Q: How does a binder grip a surface where oily side chains lie beside polar ones, and where glycines offer little but backbone? That is the problem at this site on a DNA endonuclease I-HmuI-like NUMOD-like domain-containing protein from unclassified Caudoviricetes.

The target sequence, possibly a single domain, is: MAVFIPVIATSIATGQKFAYKSMSEAARLGGFDRSCIFSCIHGQSESHGGFTFTTRAKLRPQKGPTAHHRIADCLNSGMTREETAKHLNISTKTIRSRLPICRRLGLINEGI

The starting minibinder, 91 residues long, is: MSREERVRAMMRAHARKVRGAKSKRDVELLLFVPHPESIQAARNEEQQERIIRVFKAAKREYEASKRSASKQELVDLHLRYIALYERVLLQ

Predicted structure:
Amino acid sequence: MAVFIPVIATSIATGQKFAYKSMSEAARLGGFDRSCIFSCIHGQSESHGGFTFTTRAKLRPQKGPTAHHRIADCLNSGMTREETAKHLNISTKTIRSRLPICRRLGLINEGI
Amino acid sequence: MSREERVRAMMRAHARKVRGAKSKRDVELLLFVPHPESIQAARNEEQQERIIRVFKAAKREYEASKRSASKQELVDLHLRYIALYERVLLQ
Repeated sequence: MAVFIPVIATSIATGQKFAYKSMSEAARLGGFDRSCIFSCIHGQSESHGGFTFTTRAKLRPQKGPTAHHRIADCLNSGMTREETAKHLNISTKTIRSRLPICRRLGLINEGI
Repeated sequence: MSREERVRAMMRAHARKVRGAKSKRDVELLLFVPHPESIQAARNEEQQERIIRVFKAAKREYEASKRSASKQELVDLHLRYIALYERVLLQ
């Protein structure tokens, strides 16, 4: 299902901003890779092609593993709670509320 | 200011930034900035398609040489493609 998320590409070198109606439009008219734009918007990558990518749209969580599985994956990879919150676009309070379930299910290392 | 003067000024500004860059990384961060500006400056969809073709050629050339290219080689690449964008936009 296509989702039209508006995209702002900001040049790292110049600070110039370019607005697009969607990730597909940014790819075609801006010359960017759509999957790399997606990664930047969702916090998985910092930049692509000399640009950063942001959106004013509220992002919905990706379908897939539950919130506590996604949190556990980030923490086990060495991310802090603050980094995890930024990466998943959730609050640190949400992370703290899910830690007991993560521990009970054995999803994260002890000491985290 | 005429459209021609605006296009030429835009391209001169890009050329100044590229010539003034102090490292290979700085040139790389500038390399693709003229493309979205040129798309915005195009008269019509036909010019946009020509700009896209110039960009694809530039990207292909950059990707083929980026590991081995010197800073100056990337500056020269950038200046050549700035000139091509300008030529398309002024047609």

A: Every structure and change in binding described here is a prediction, with no measurement behind it. The starting binder relies mainly on helix 2, which meets the target's strand residues Q16, F18 and F51, loop residues I12 and A13, and helical L29 and G30. Helices 1 and 3 reach target T14 and G31, respectively. Each design is compared with the current lead, initially this starting sequence.

Q: What happens with L29→I, E49→K and K59→L in the binder?

A: Computed binding goes down sharply. In the lead, binder L29 rests against target I12, while E49 and K59 on helix 3 graze target R28 and G31. The mutant cannot be placed reliably, so its contacts are unknown. A lysine near the target's arginine might be repelled, but that is inference.

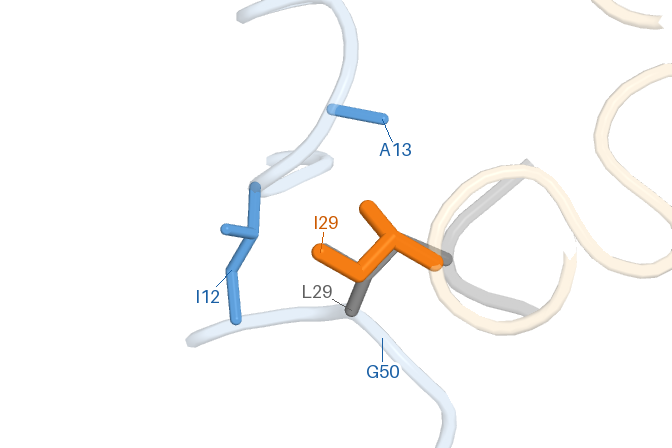
Binder L29→I is overlaid on the earlier pose, with the old side chain gray, the new one orange, and target I12, A13 and G50 blue. The close-ups each come from a single predicted structure, whose polar contacts are dashed; a bond that most other predictions lack is treated as absent in the text.

Q: How about L30→F, V33→S and Q48→I?

A: That is a large predicted loss. Binder L30 and V33 originally make nonpolar contacts with target A13 and F51, and Q48 brushes target L29. No dependable complex emerges. Serine may be a poor partner for the aromatic ring, though its effect is not isolated.

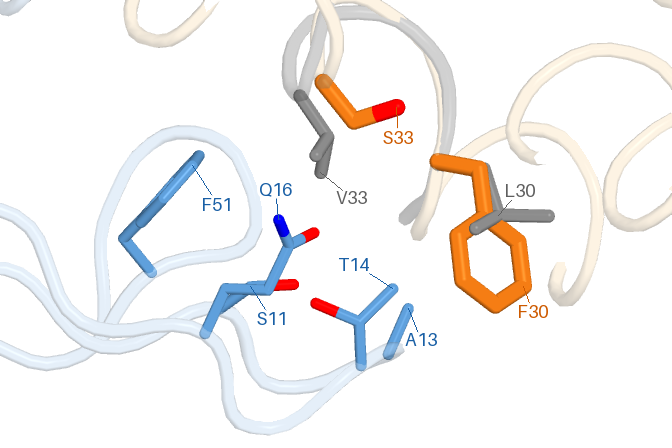
Binder V33→S and L30→F are overlaid on the earlier pose near target A13, T14 and F51.

Q: And H35→N, P36→G and E37→W?

A: The modelled interaction gets much weaker. This stretch of helix 2 normally hydrogen-bonds to the target's L29 backbone through H35 and to target Q16 through E37, with P36 and E37 against target F18. The mutant's position is uncertain, and no single mutation can be blamed.

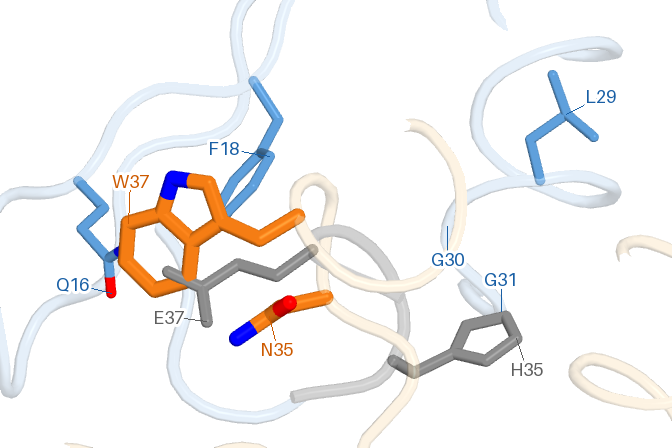
Binder H35→N and E37→W appear on the earlier pose with target Q16, F18, L29 and G30.

Q: What do K17→N, V33→A and E49→M do?

A: They are predicted to be strongly deleterious, leaving no convincing binding arrangement. Binder K17 on helix 1 lies against target T14 in the lead, V33 against target F51, and E49 just reaches target R28. Shorter side chains at 17 and 33 could leave gaps.

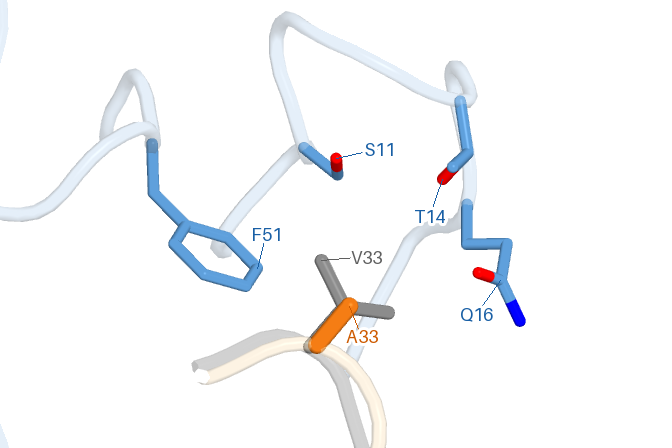
Binder V33→A is superimposed on the earlier pose beside target S11, T14, Q16 and F51.

Q: What about E37→H, I52→E and F55→N?

A: Computed binding falls steeply. The design replaces the hydrogen-bond partner of target Q16, and puts polar groups where binder I52 skims target R28 and F55 covers target G31. A flat ring can sit closely over glycine, so losing it may matter, but there is no trustworthy complex to check.

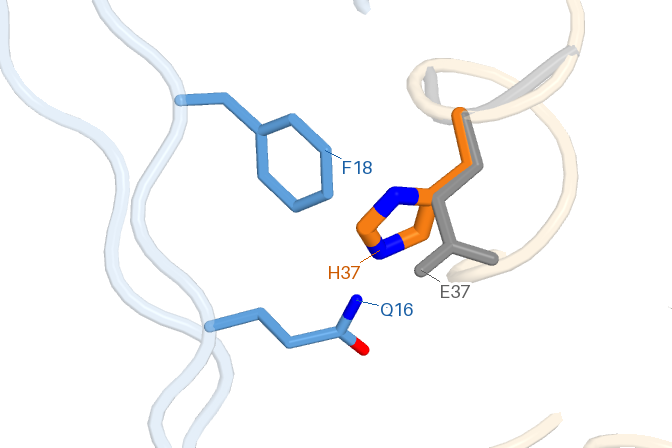
Binder E37→H is shown on the earlier pose with target Q16 and F18.

Q: How does the design with V33→S, E37→D and I52→M fare?

A: It gives a large predicted loss, with no settled placement. The original residues meet target F51, Q16 and F18, and marginally R28. Aspartate keeps glutamate's charge with less reach, and serine removes nonpolar surface, so either could contribute.

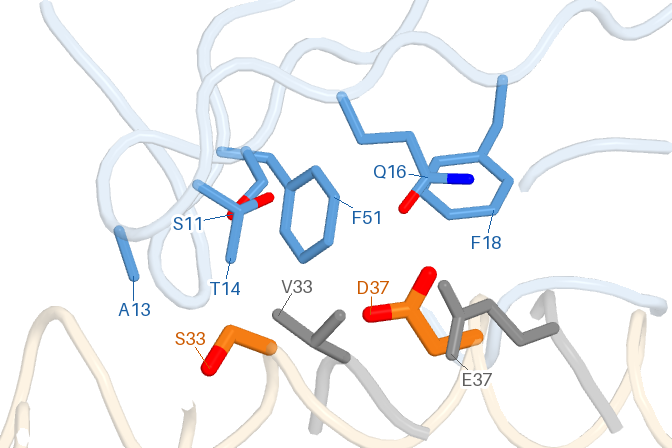
Binder V33→S and E37→D are drawn with target Q16, F18 and F51.

Q: Suppose the mutations are L29→Y, L30→A and E37→D?

A: The modelled interaction becomes far weaker. Of the binder leucines facing target I12 and A13, one grows and the other shrinks, while the side chain reaching target Q16 shortens. The resulting geometry is too uncertain to reveal the cause.

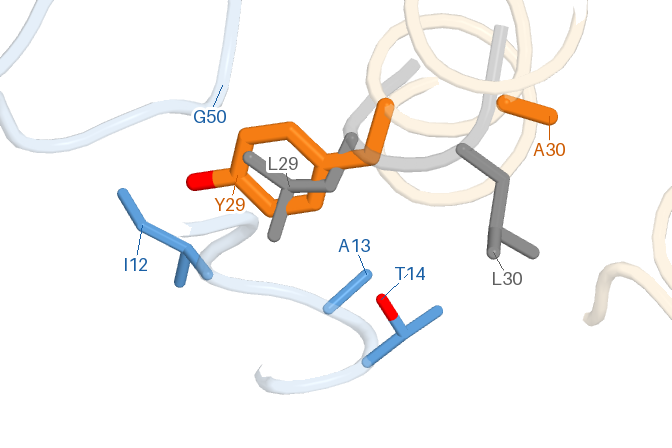
Binder L29→Y and L30→A appear with target I12, A13, T14 and G50.

Q: What comes of L29→V, V33→I and K59→F?

A: A large predicted loss follows. The side chains that meet target I12 and F51 in the lead stay aliphatic but change shape, and the lysine near target G31 becomes aromatic. Without a reliable complex, contacts cannot explain this, though hydrophobicity alone is evidently insufficient.

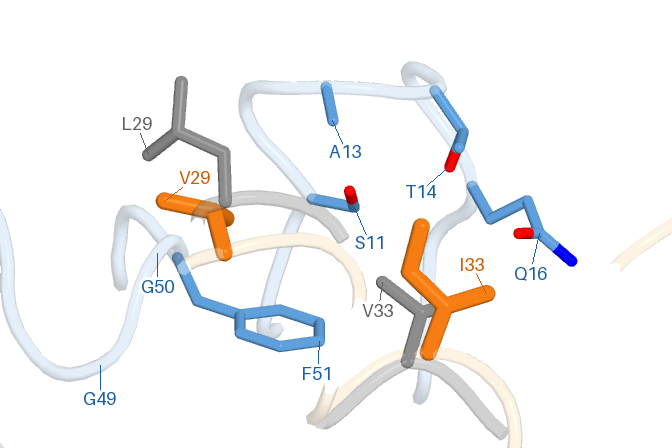
Binder L29→V and V33→I are overlaid on the earlier pose near target A13, T14, G50 and F51.

Q: And V33→L, P36→M and I39→P?

A: This combination is predicted to be deleterious. The old residues touch target F51, F18 and L29, respectively, and the new ones cannot be located with confidence. Proline lacks a backbone amide hydrogen, so introducing it at 39 may disturb helix 2.

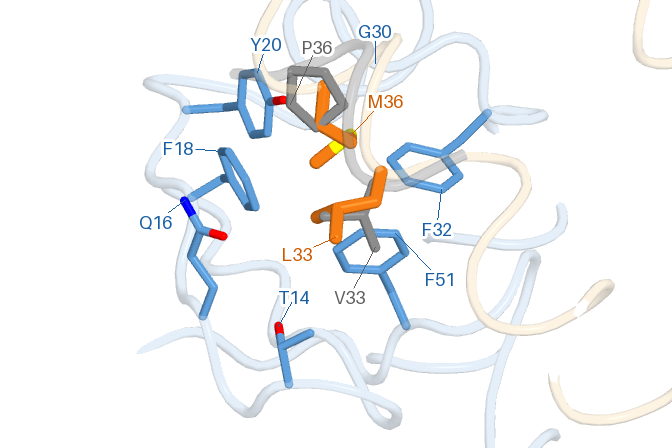
Binder P36→M and V33→L are shown with target F18, Y20, F32 and F51.

Q: What is the result of F32→Y, P36→Y and F55→M?

A: Computed binding goes far down. In the lead, binder F32 grazes target G49, P36 meets target F18, and F55 covers target G31. The mutant has no well-defined placement. Crowding by a rigid ring at 36 and loss of the ring at 55 are both plausible causes.

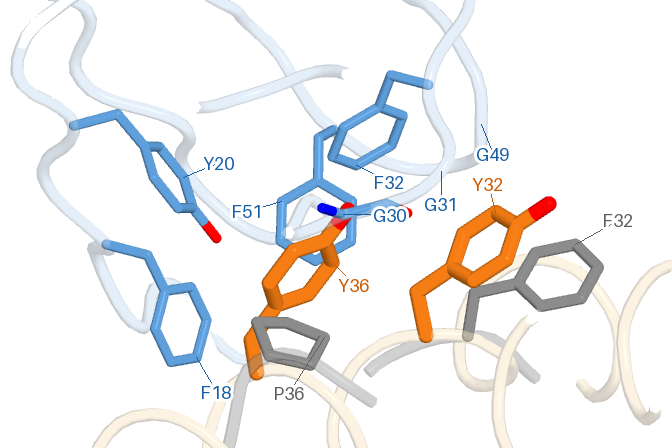
Binder P36→Y and F32→Y appear with target F18, F32, G49 and F51.

Q: How about L29→V, L30→F and E49→L?

A: They are predicted to be highly deleterious. The leucines at target I12 and A13 are replaced, as is the acid near target R28, and no credible complex results. That target loop may prefer leucine's shape, although the lost charge confounds this reading.

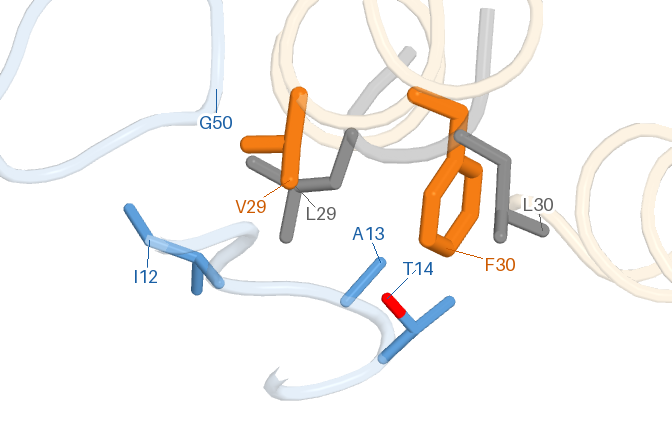
Binder L29→V and L30→F are drawn beside target I12, A13, T14 and G50.

Q: What happens with E37→L, Q48→W and I52→T?

A: The design is predicted to be neutral, so the starting sequence remains the current lead. Binder L37 gives up the hydrogen bond to target Q16 but still lies against Q16 and F18. Binder W48 makes fuller contact with target L29, T52 loses the faint touch on target R28, and H35 gains a hydrogen bond to the target's G30 backbone. These changes may offset one another, and the bond to Q16 looks replaceable.

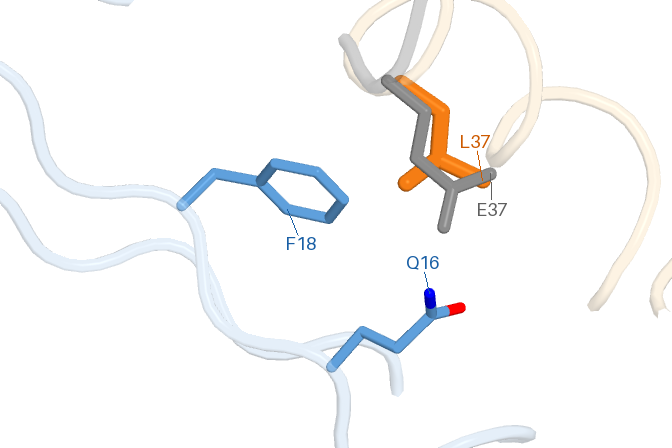
Binder E37→L is shown beside target Q16 and F18.

Q: And M11→L, F32→Y and P36→L?

A: This brings a large predicted gain, and all three mutations pass into the current lead. Where binder F32 only brushes target G49, Y32 settles against target F32, G49 and F51. Binder L36 keeps proline's contact with target F18 and extends to G30, F32 and F51. Elsewhere, binder K59 gains a hydrogen bond to the target's G31 backbone. Position 11 on helix 1 has no stable target contact before or after.

Fuller coverage of the target's phenylalanines is the likely reason, though no mutation is isolated. Y32 also occurs in the deleterious design with Y36 and M55, so its company matters.

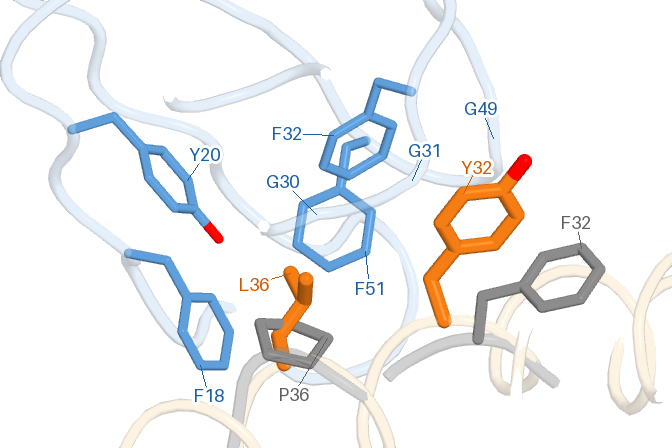
Binder P36→L and F32→Y appear with target F18, G30, F32, G49 and F51.

Q: From that lead, what do L29→A, L36→K and K59→R do?

A: The modelled interaction gets much weaker, and the binder's placement becomes uncertain. Binder L29 only skims the target around I12, and K59 bonds to the target's G31 backbone, while L36 sits among the phenylalanines. Burying a charge there would probably be costly, although the other mutations may contribute.

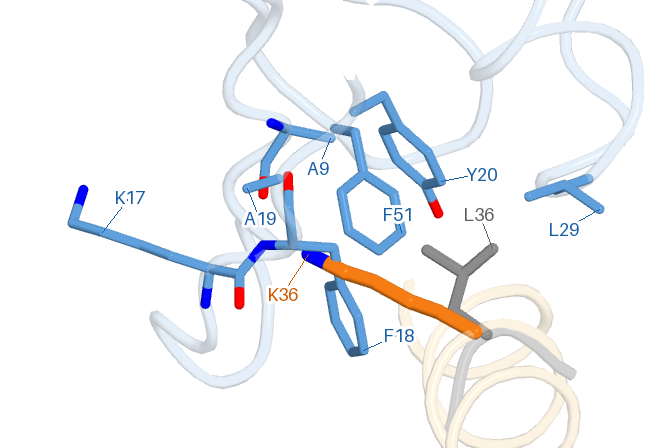
Binder L36→K is overlaid on the earlier pose with target F18, Y20, L29 and F51.

Q: What about K17→L, H35→N and E37→L?

A: Computed binding goes up, and this design becomes the current lead. Binder H35 bonds to the backbone of target L29 and leans on G30, whereas N35 hydrogen-bonds to both backbones. Its compact amide plausibly suits this end of a target helix. Binder L37 keeps contact with target F18 without the bond to Q16, and L17, like the lysine before it, only grazes target T14.

The credit is shared. The earlier loss with N35 may reflect the accompanying G36 and W37, or the different background.

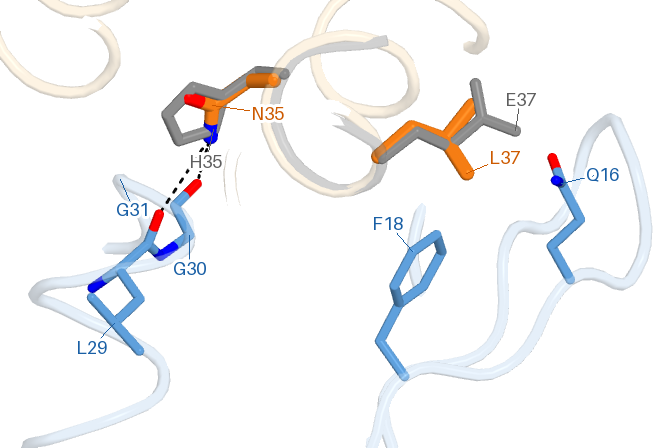
Binder H35→N and E37→L are drawn with target Q16, F18, L29 and G30.

Q: How do L29→A, L37→A and F55→L fare?

A: They produce a large predicted loss. All three trim nonpolar side chains: binder L29 at the fringe of target I12, A13 and G50, L37 on target F18, and F55 over target G31. Lost packing is a reasonable guess, but no reliable complex confirms it.

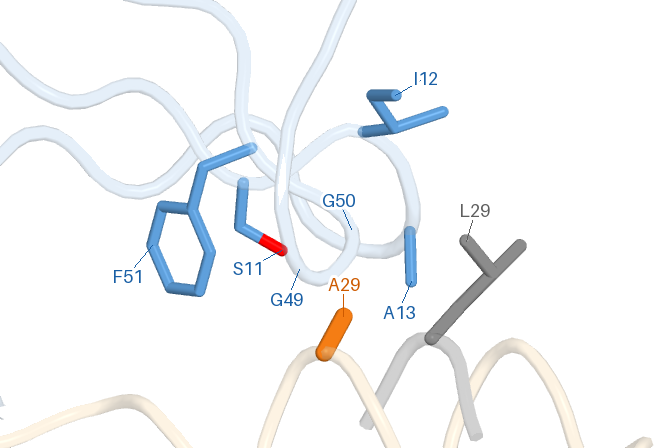
Binder L29→A appears with target I12, A13 and G50.

Q: And L37→F, F55→H and K59→R?

A: These are predicted to be strongly deleterious. Yet binder F37 still meets target F18, H55 still covers target G31, and R59 keeps the G31 backbone bond while adding a salt bridge to target D33. Binder L29 also gains packing against target I12. The contacts do not explain the loss, and an added salt bridge is no guarantee of a predicted gain.

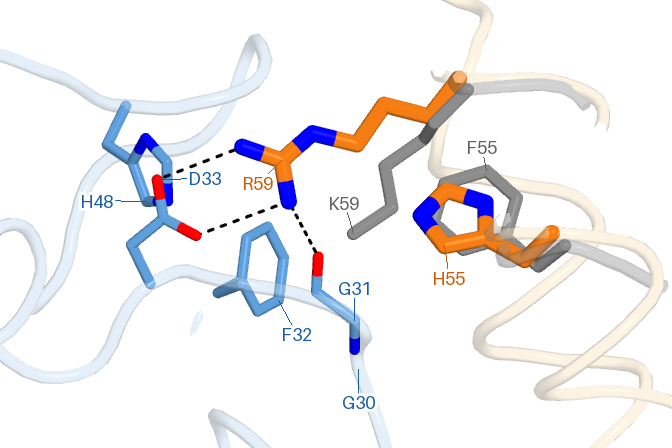
Binder K59→R and F55→H are shown with target G31, F32 and D33.

Q: What follows from V33→L, I39→V and R43→K?

A: Computed binding is essentially unchanged, and the mutations are not kept. Binder L33 reaches beyond target F51 to T14, Q16 and F18, V39 retains contact with target L29, and loop position 43 has no steady partner either way. Binder Y32 and Q48 add packing against target G31 and L29, respectively. These aliphatic swaps seem tolerated, but the broader contact brings no net advantage.

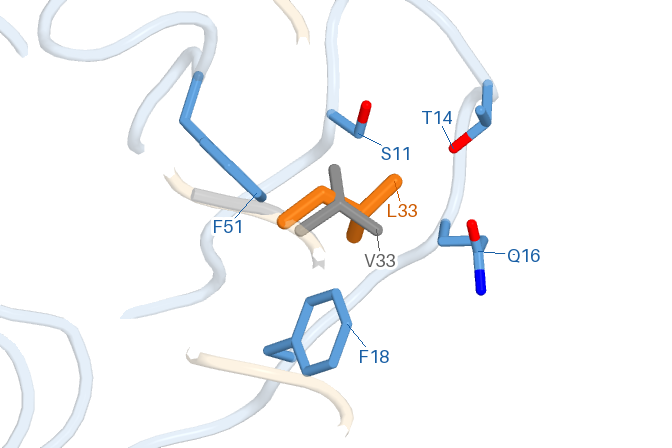
Binder V33→L is drawn with target T14, Q16, F18 and F51.

Q: What about L37→E, I52→L and K59→M?

A: The modelled interaction weakens greatly. Binder E37 restores the hydrogen bond to target Q16, and L52 sits more fully against target L29, but methionine at 59 cannot replace lysine's bond to target G31 and loses steady contact. Binder N35 also loses its bond to the target's L29 backbone, and E49 loses the salt bridge it makes to target R28 in the lead. Those polar links seem to outweigh the recovered one.

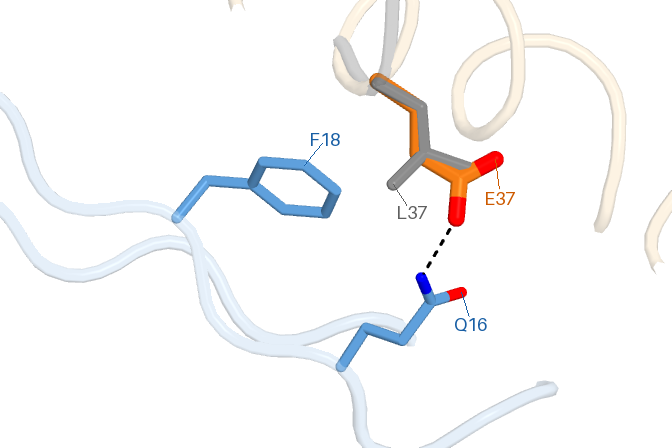
Binder L37→E appears beside target Q16 and F18.

Q: Which design is best overall?

A: It is the one combining M11→L, F32→Y and P36→L with K17→L, H35→N and E37→L. It shows a large predicted gain over the start, and its interface is modelled with confidence.

Its sequence is: MSREERVRAMLRAHARLVRGAKSKRDVELLLYVPNLLSIQAARNEEQQERIIRVFKAAKREYEASKRSASKQELVDLHLRYIALYERVLLQ

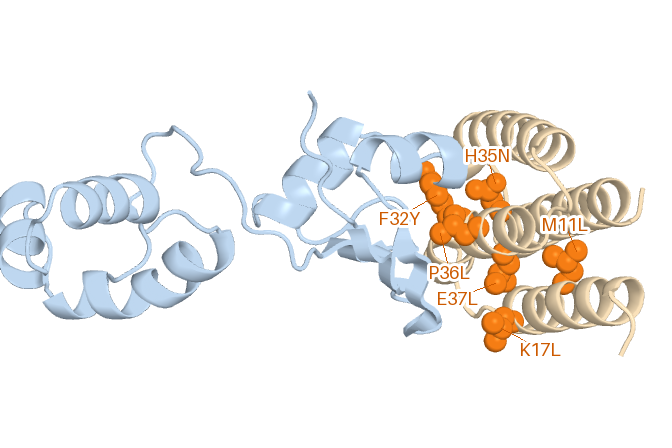
The whole final complex shows the target in pale blue and the binder in pale orange, with side chains that differ from the start as orange spheres.

Q: What does this target want from a binder?

A: The predictions favor nonpolar coverage of target F18, F32 and F51, supplied on helix 2 by tyrosine at 32, valine or leucine at 33, and leucines at 36 and 37. Around these, binder L30 meets target A13, an aliphatic residue at 39 meets target L29, and Q40 lies against target F18.

They also favor polar links to the target stretch from R28 to G31: glutamate at binder position 49 for the R28 salt bridge, asparagine at 35 for the L29 and G30 backbone, and lysine at 59 for the G31 backbone, with binder F55 lying over that glycine.

Because the mutations come in groups, the warnings are tentative. The predictions argue against serine or alanine at binder position 33, against glycine, tyrosine or lysine at 36, and against proline at 39. Every design that replaces binder L29, L30, F55 or K59 shows a large predicted loss, even when the swap is conservative, so the predictions favor keeping them.